Designing a nanobody against bacteriophage HK97-gp10

The target is the HK97-gp10 tail component of an uncultured Caudovirales phage.

Target sequence: MSAVVEKKKAFTKNQCHNIYVEAYEAGMKAGNEVGVPKFVVGDAIGLSNEIDYTKPTFIMDGLCGFAWVNIKPARGAFVNYLKSRQVGSNGYYGGFEIWVREFGQSVDRKTAFARAFADVLNKYGINASVGSRLD

Starting nanobody, numbered sequentially rather than by an antibody scheme: QVQLVESGGGLVQSGDSLRLSCTASGRLSDLDIVGWYRQAPGKRRELVADIKSSGSTYYADSVKGRFTISRDNTKDTVYLQMNSLKPEDTAVYYCNAIDERLKKEYWGKGTQVTVSS

Modelled complex:
Amino acid sequence: MSAVVEKKKAFTKNQCHNIYVEAYEAGMKAGNEVGVPKFVVGDAIGLSNEIDYTKPTFIMDGLCGFAWVNIKPARGAFVNYLKSRQVGSNGYYGGFEIWVREFGQSVDRKTAFARAFADVLNKYGINASVGSRLD
Amino acid sequence: QVQLVESGGGLVQSGDSLRLSCTASGRLSDLDIVGWYRQAPGKRRELVADIKSSGSTYYADSVKGRFTISRDNTKDTVYLQMNSLKPEDTAVYYCNAIDERLKKEYWGKGTQVTVSS
């Protein structure tokens, strides 16, 4: 009995869209759920203890830094889909990179986004890894 | 050591336009992505628009059709043209840039935009 050669099925545009939406939603959920201290600093309203949110406020969201997802190889249906949506770019050191633009400066939230995003991609056989760096 | 300096914020009425400028202290052409975030009171900073060195642009759904980002490398400046402003656009607007080769991210100090009804 000959071995069955499985044809590698390219993802359709709709499948890529669904994978991307799932990965993005997982990333947002993970980033939002990170338990980091949050402090709101701002001006008081008159003599009250209430913050005047019509003036600038500062939210401290843990350590500052950035994160990205790296997809290797930088080709295939999903990467072509990302390029068509103008998401990400070719990495200078290989792979296709998506920089996490969400969550302001919070490295912990950005890394959680990137990890959850990458985990969904890997579930669909798209080879993805995470990078992060403190400011 | 790139510094980003925003200008052009102010108080305007609903329906008005403003143009924000972000000038880089170094060569803008060395930055792979430059863009604008905004932070409304009590909220997290959110991406509004960005422009890649290739000229490719991204816009958040809430600003599509109203905001236009552009890049002038000869002036090391990125612009955000904001038309049909709404009270919901009230925020501090921050310039952001990414150098993907050096793995560095830069932030401006922000400029206030206030839109009254």

Every structure and outcome here is a prediction, with no measured affinity behind it.

1. What does K104W/E105Y do in CDR3? It is predicted to impair binding relative to the starting design, our reference. Binder K104 originally grazes target F66 and W99, while E105 rests against F66. With both charges replaced by bulky rings, no reliable complex emerges, and neither change can be singled out.

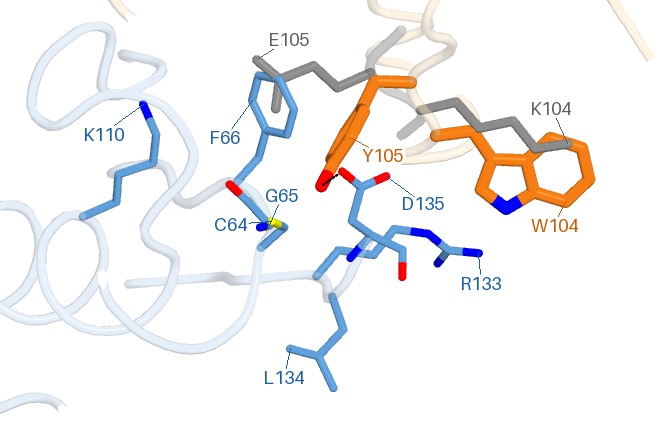
K104W/E105Y near target F66, R133 and D135, with old side chains gray, new ones orange and target residues blue. Throughout, dashed lines are the polar contacts of just the one model drawn; the text goes by what most predictions agree on, which may be fewer bonds.

2. How does I98V, in CDR3, fare? It is predicted to improve binding greatly and becomes the reference. Isoleucine touches target W99 and R101; valine keeps only W99. Binder I33 now reaches target R101, and binder E105 gains contact and a hydrogen bond with W99. Removing a methyl group may let these neighbours settle closer.

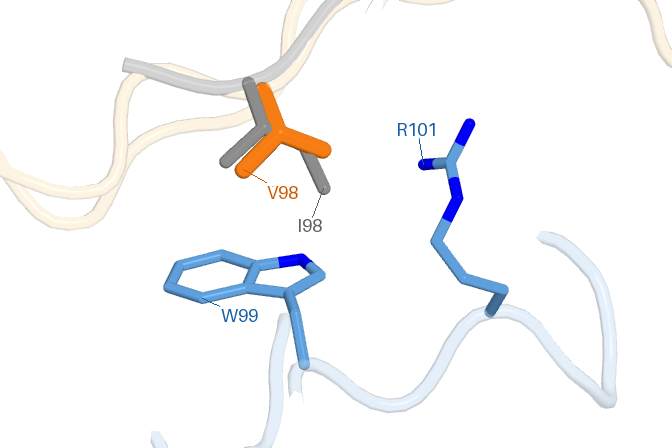
I98V beside target W99 and R101.

3. What happens with D32Y in CDR1? The change is predicted to impair binding severely. Aspartate lies against target Y92 and hydrogen-bonds to it, whereas tyrosine engages target S89 instead. Binder E100 loses its own bond to S89 and shifts its contacts, suggesting that the ring disturbs a closely fitted polar patch.

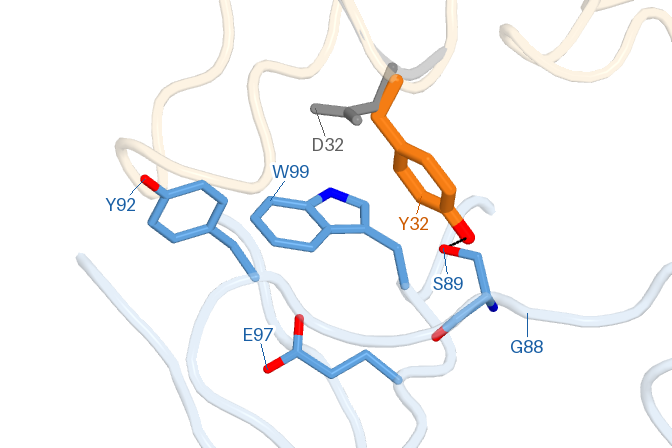
D32Y with target S89, Y92 and W99.

4. And I33W, next along CDR1? This is predicted to impair binding sharply. Isoleucine sits against target R101, but the tryptophan variant yields no trustworthy pose. The indole ring may simply be too large for the space.

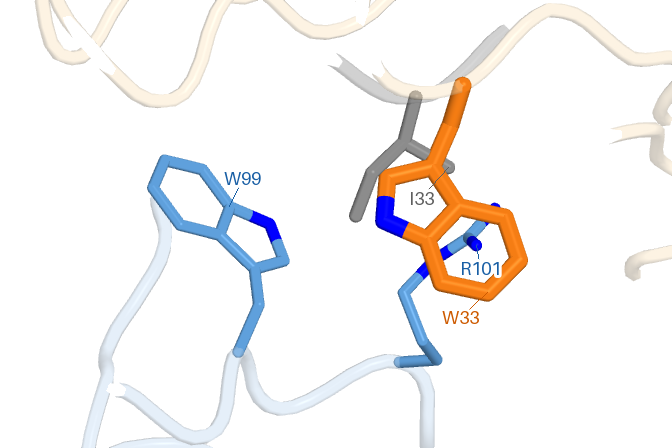
I33W near target W99 and R101.

5. What follows from K103R/K104R in CDR3? The pair is predicted to improve binding, and both changes enter the reference. Binder R103 preserves lysine's contacts with target W68 and W99, its salt bridge to E97 and its backbone bond to R133, and now leans on R133 too. Binder R104 gives up a salt bridge to target D135 and only brushes F66 and W99. Arginine's broad tip plausibly helps at 103, but this trial cannot divide the credit.

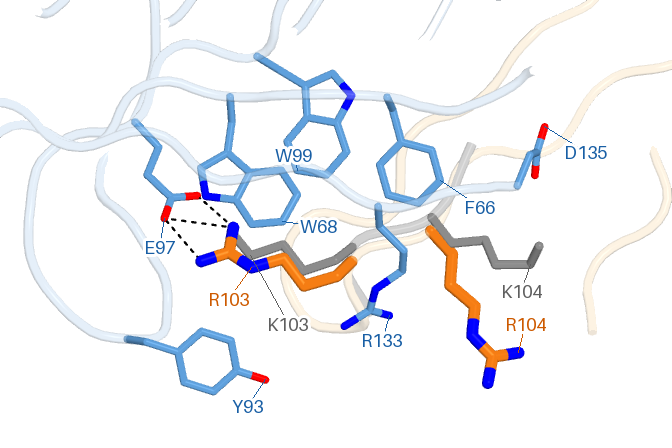
K103R/K104R among target W68, E97, W99, R133 and D135.

6. Where does I33V take CDR1? It is predicted to impair binding substantially. Valine scarcely reaches target R101, which isoleucine contacts well, and binder Y37 loses touch with target G104. Given the tryptophan result, position 33 seems to need a closely matched size.

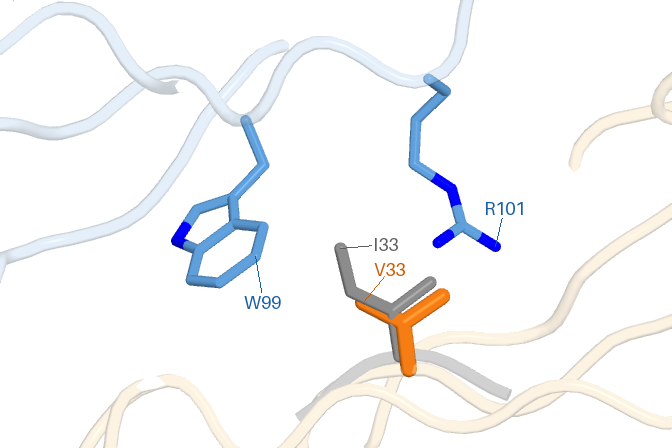
I33V beside target W99 and R101.

7. What is the effect of E105F in CDR3? Phenylalanine is predicted to impair binding heavily. It still meets target F66 and W99 but cannot make glutamate's hydrogen bond to W99. Binder I33 and N96 also let go of target R101. Even beside aromatic residues, a hydrogen-bond acceptor can apparently be worth more than another ring.

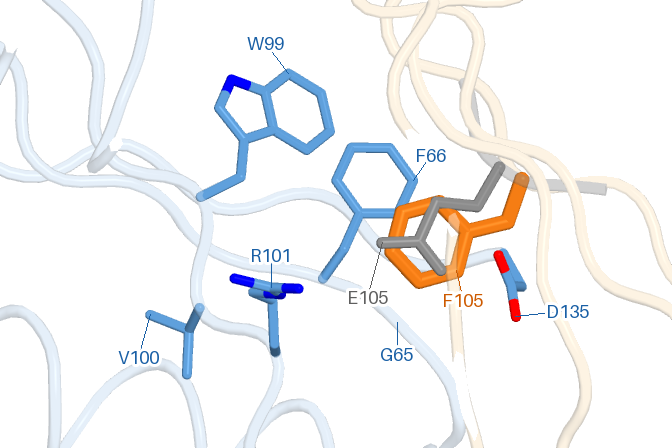
E105F with target F66, W99 and R101.

8. How about D32L/E100D, spanning CDR1 and CDR3? Together they are predicted to impair binding. Binder L32 leaves target Y92 for S89. The shorter D100 loses target S89 and W99 while staying near the like-charged E97, though it bonds to the backbone of Y92. Framework hydrogen bonds to target I59 and N32 also disappear. Either change could be responsible.

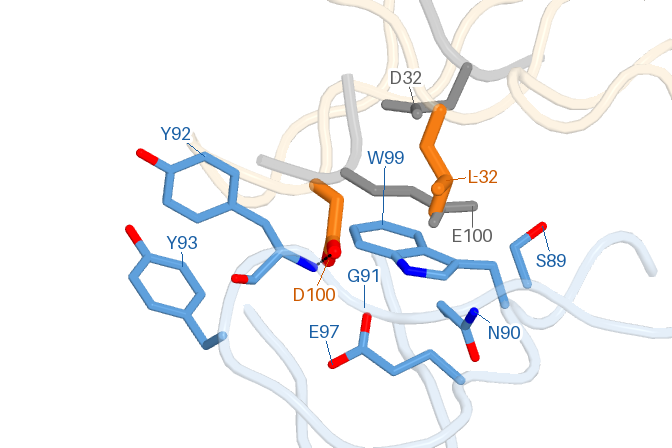
D32L/E100D near target S89, Y92, E97 and W99.

9. What does V98I do in the present CDR3? Restoring isoleucine is predicted to impair binding. It regains contact with target R101, but binder E105 loses its hold on target W99, hydrogen bond included. This mirrors trial 2 and supports the idea that valine helps by accommodating a neighbour.

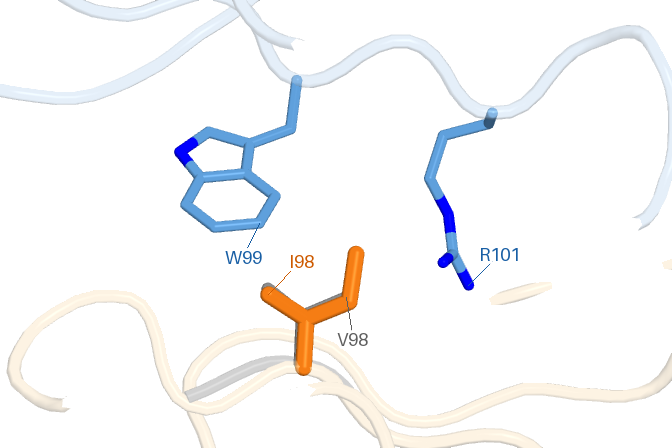
V98I next to target W99 and R101.

10. What comes of E105Y alone in CDR3? It is predicted to impair binding greatly. Tyrosine retains target F66 but loses W99 altogether, and binder Y37 no longer nestles against target R101. Its hydroxyl sits far out on a rigid ring, probably misplaced to reproduce glutamate's bond.

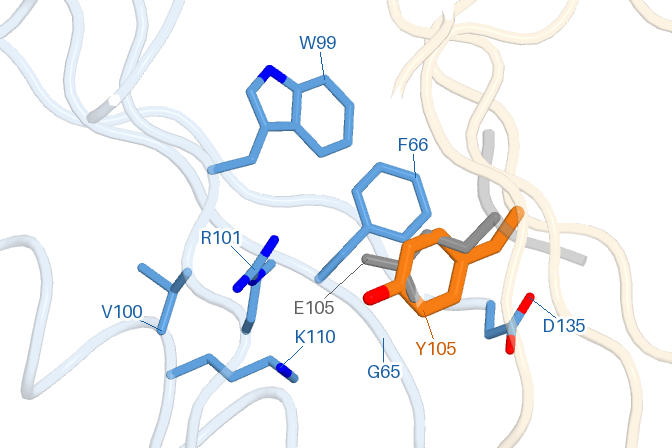
E105Y with target F66, W99 and R101.

11. How does D50N play out in CDR2? This change is predicted to impair binding severely. Aspartate forms a salt bridge with target R101, and the asparagine variant cannot be placed with confidence. Because the two side chains are nearly the same size, the missing charge is the likely cause.

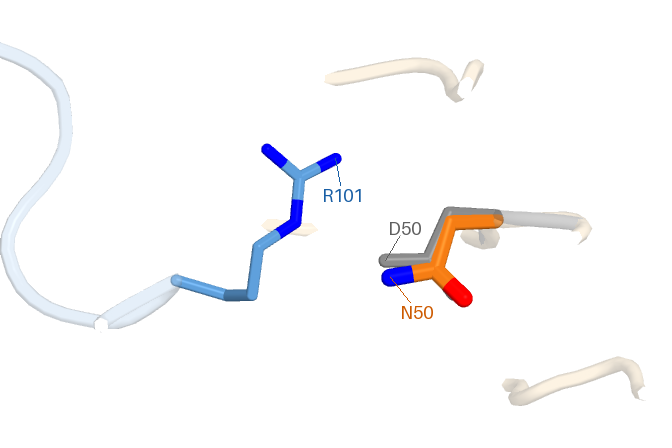
D50N near target R101, with the variant laid onto the reference's pose.

12. What about R101K in the binder's CDR3? It is predicted to impair binding by a wide margin. Lysine keeps arginine's contact with target Y92 and its backbone bond to Y93, so the local contacts do not explain the result. Elsewhere, binder D32 loses Y92 and binder Q39 loses target I59, hinting that arginine helps position other residues.

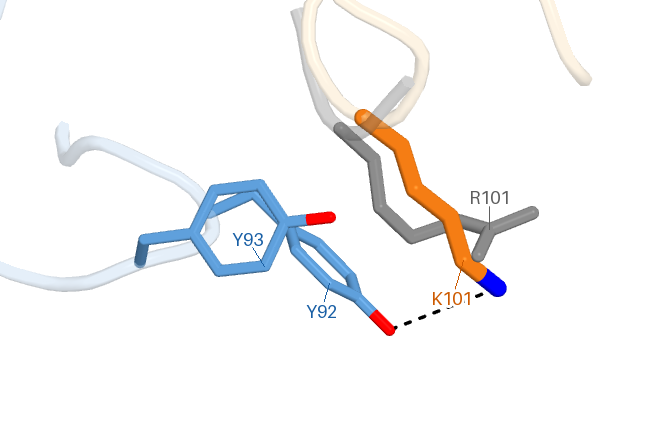
Binder R101K beside target Y92 and Y93.

13. And R101S at that same binder position? Serine is predicted to impair binding drastically. No dependable pose remains to compare with arginine's hold on target Y92 and Y93. Since neither lysine nor serine substitutes, the guanidinium group itself may matter.

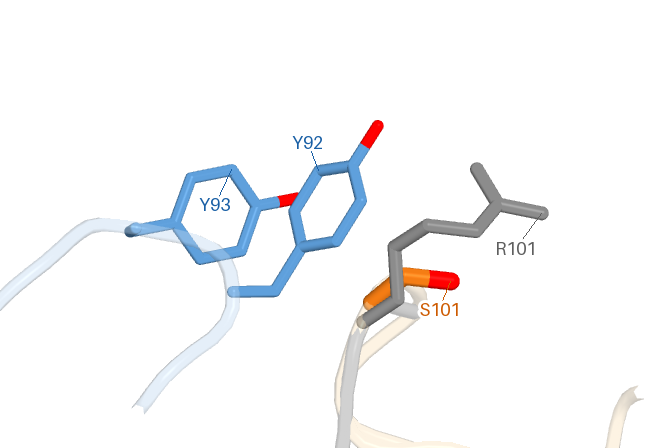
Binder R101S near target Y92 and Y93.

14. What does L102H bring to CDR3? Predicted binding is essentially unchanged, and the reference keeps leucine. Leucine only skims target R133, while histidine bonds to it through the backbone, which needs no particular side chain. Binder Y37 and R44 lose some contact with target G104 and D61, respectively. The side chain at 102 probably contributes little.

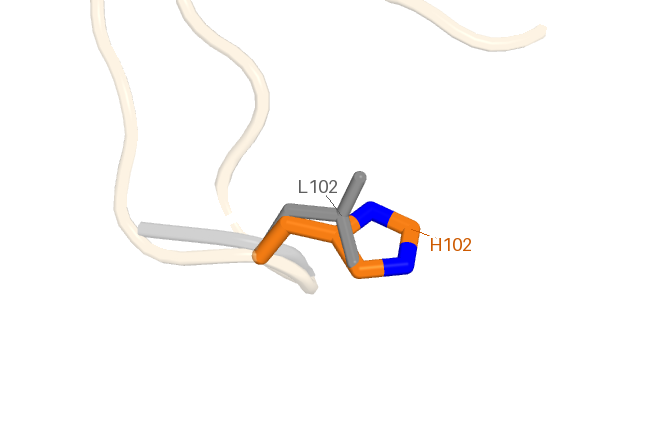
L102H, with no target residue close enough to be drawn.

15. How does E100R fare in CDR3? It is predicted to improve binding and is carried into the reference. Arginine keeps glutamate's contacts with target Y92 and W99 and trades a hydrogen bond to S89 for one to the backbone of N90. It also forms a salt bridge with target E97, formerly a like-charged neighbour. Turning repulsion into attraction likely explains the gain.

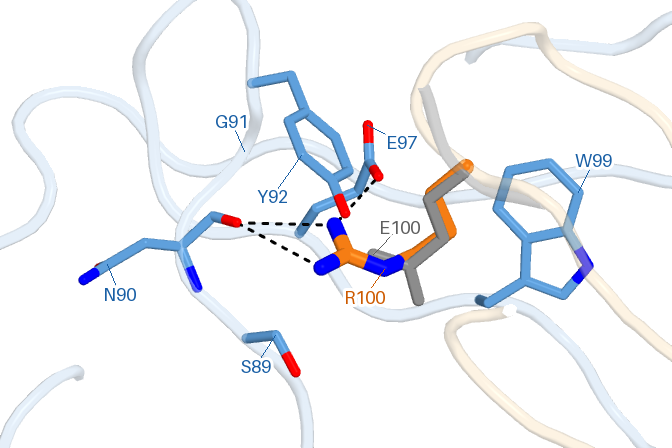
E100R among target S89, N90, Y92, E97 and W99.

16. What happens with R103N in CDR3? Asparagine is predicted to impair binding greatly. Arginine lies against target W68 and W99 and pairs with E97, whereas the variant has no convincing modelled complex. A short, neutral side chain presumably cannot do both jobs.

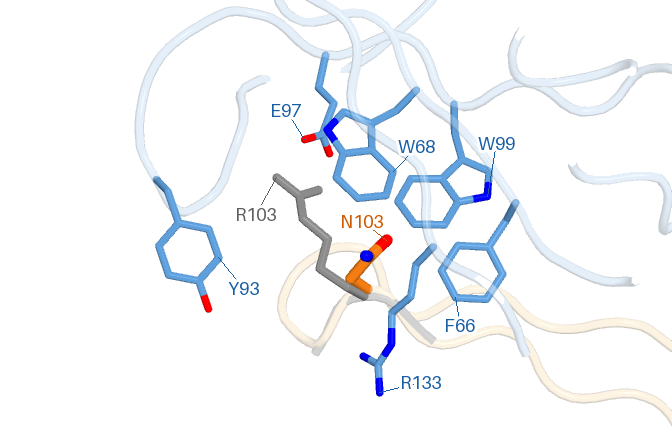
R103N near target W68, E97 and W99, with the variant laid onto the reference's pose.

17. Where does R100K/E105N leave CDR3? The combination is predicted to impair binding. Binder K100 stays against target Y92 and W99 and bonds to S89, but loses N90 and the E97 salt bridge. Binder N105 keeps target F66 and exchanges W99 for a hydrogen bond to D135. CDR2 also loses contacts with target Q86 and G88. Both changes may contribute.

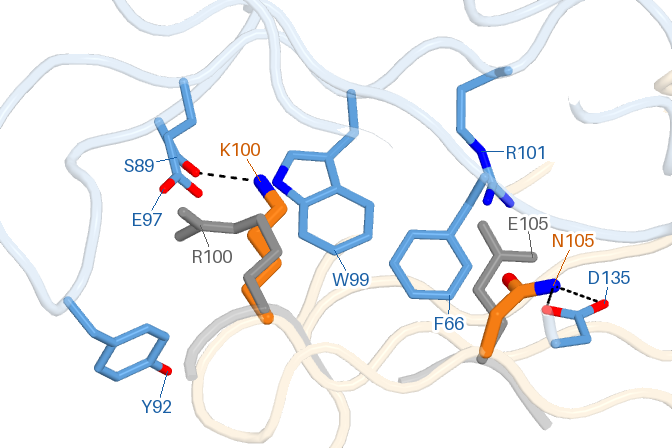
R100K/E105N with target F66, S89, E97, W99 and D135.

18. What results from R100L/R103Q in CDR3? These changes are predicted to impair binding strongly. Binder L100 retains only target W99. Binder Q103 touches target W68, Y93 and W99 but drops the backbone bond to R133, and binder D32 releases Y92. Neither neutral replacement can form a salt bridge with target E97, a plausible cause, though their effects cannot be separated.

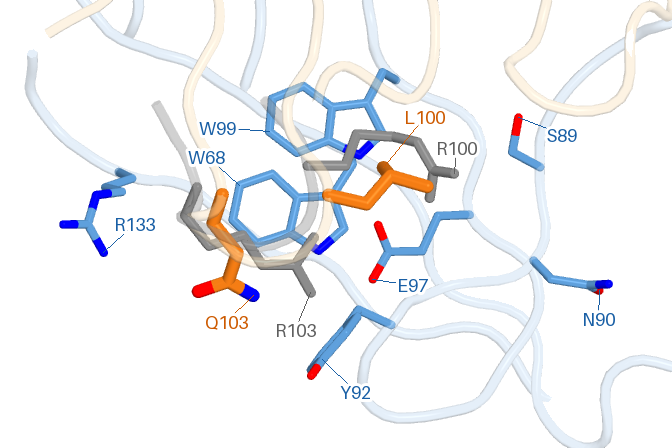
R100L/R103Q among target W68, Y92, E97, W99 and R133.

The best design is the reference from trial 15, carrying I98V/E100R/K103R/K104R. It has a confidently modelled interface and is predicted to bind much better than the starting nanobody.

Final sequence: QVQLVESGGGLVQSGDSLRLSCTASGRLSDLDIVGWYRQAPGKRRELVADIKSSGSTYYADSVKGRFTISRDNTKDTVYLQMNSLKPEDTAVYYCNAVDRRLRREYWGKGTQVTVSS

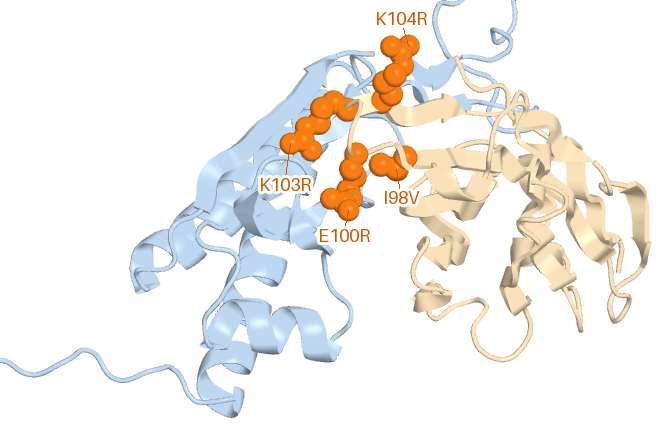
The final complex, with the target pale blue, the binder pale orange and side chains that differ from the start as orange spheres.

What, then, does this target want? Around target W68, Y92, E97 and W99, the predictions favor long, positive side chains that can cover aromatic rings and reach the acid, as binder R100 and R103 do. They also favor arginine at binder 101 and aspartate at 32, both against target Y92. Target W99 is best served by a compact valine at binder 98 and a hydrogen-bonding glutamate at 105.

Around target R101, the predictions favor a negative charge at binder 50 and isoleucine at 33, with binder Y37 and N96 supplying hydrogen bonds. Binder K52 and S56 and framework Q39, R44, R45 and W107 extend the modelled interface, though none is varied here. Binder 102 tolerates histidine, and the value of R104 alone is unresolved.

The predictions argue against aromatic rings at binder 32, 33 or 105, against neutralizing 50 or 103, and against leaving an acid at 100 beside target E97. They also counsel care with conservative changes, since a single methyl group at 33 or 98, or lysine for arginine at 101, can shift predicted binding greatly.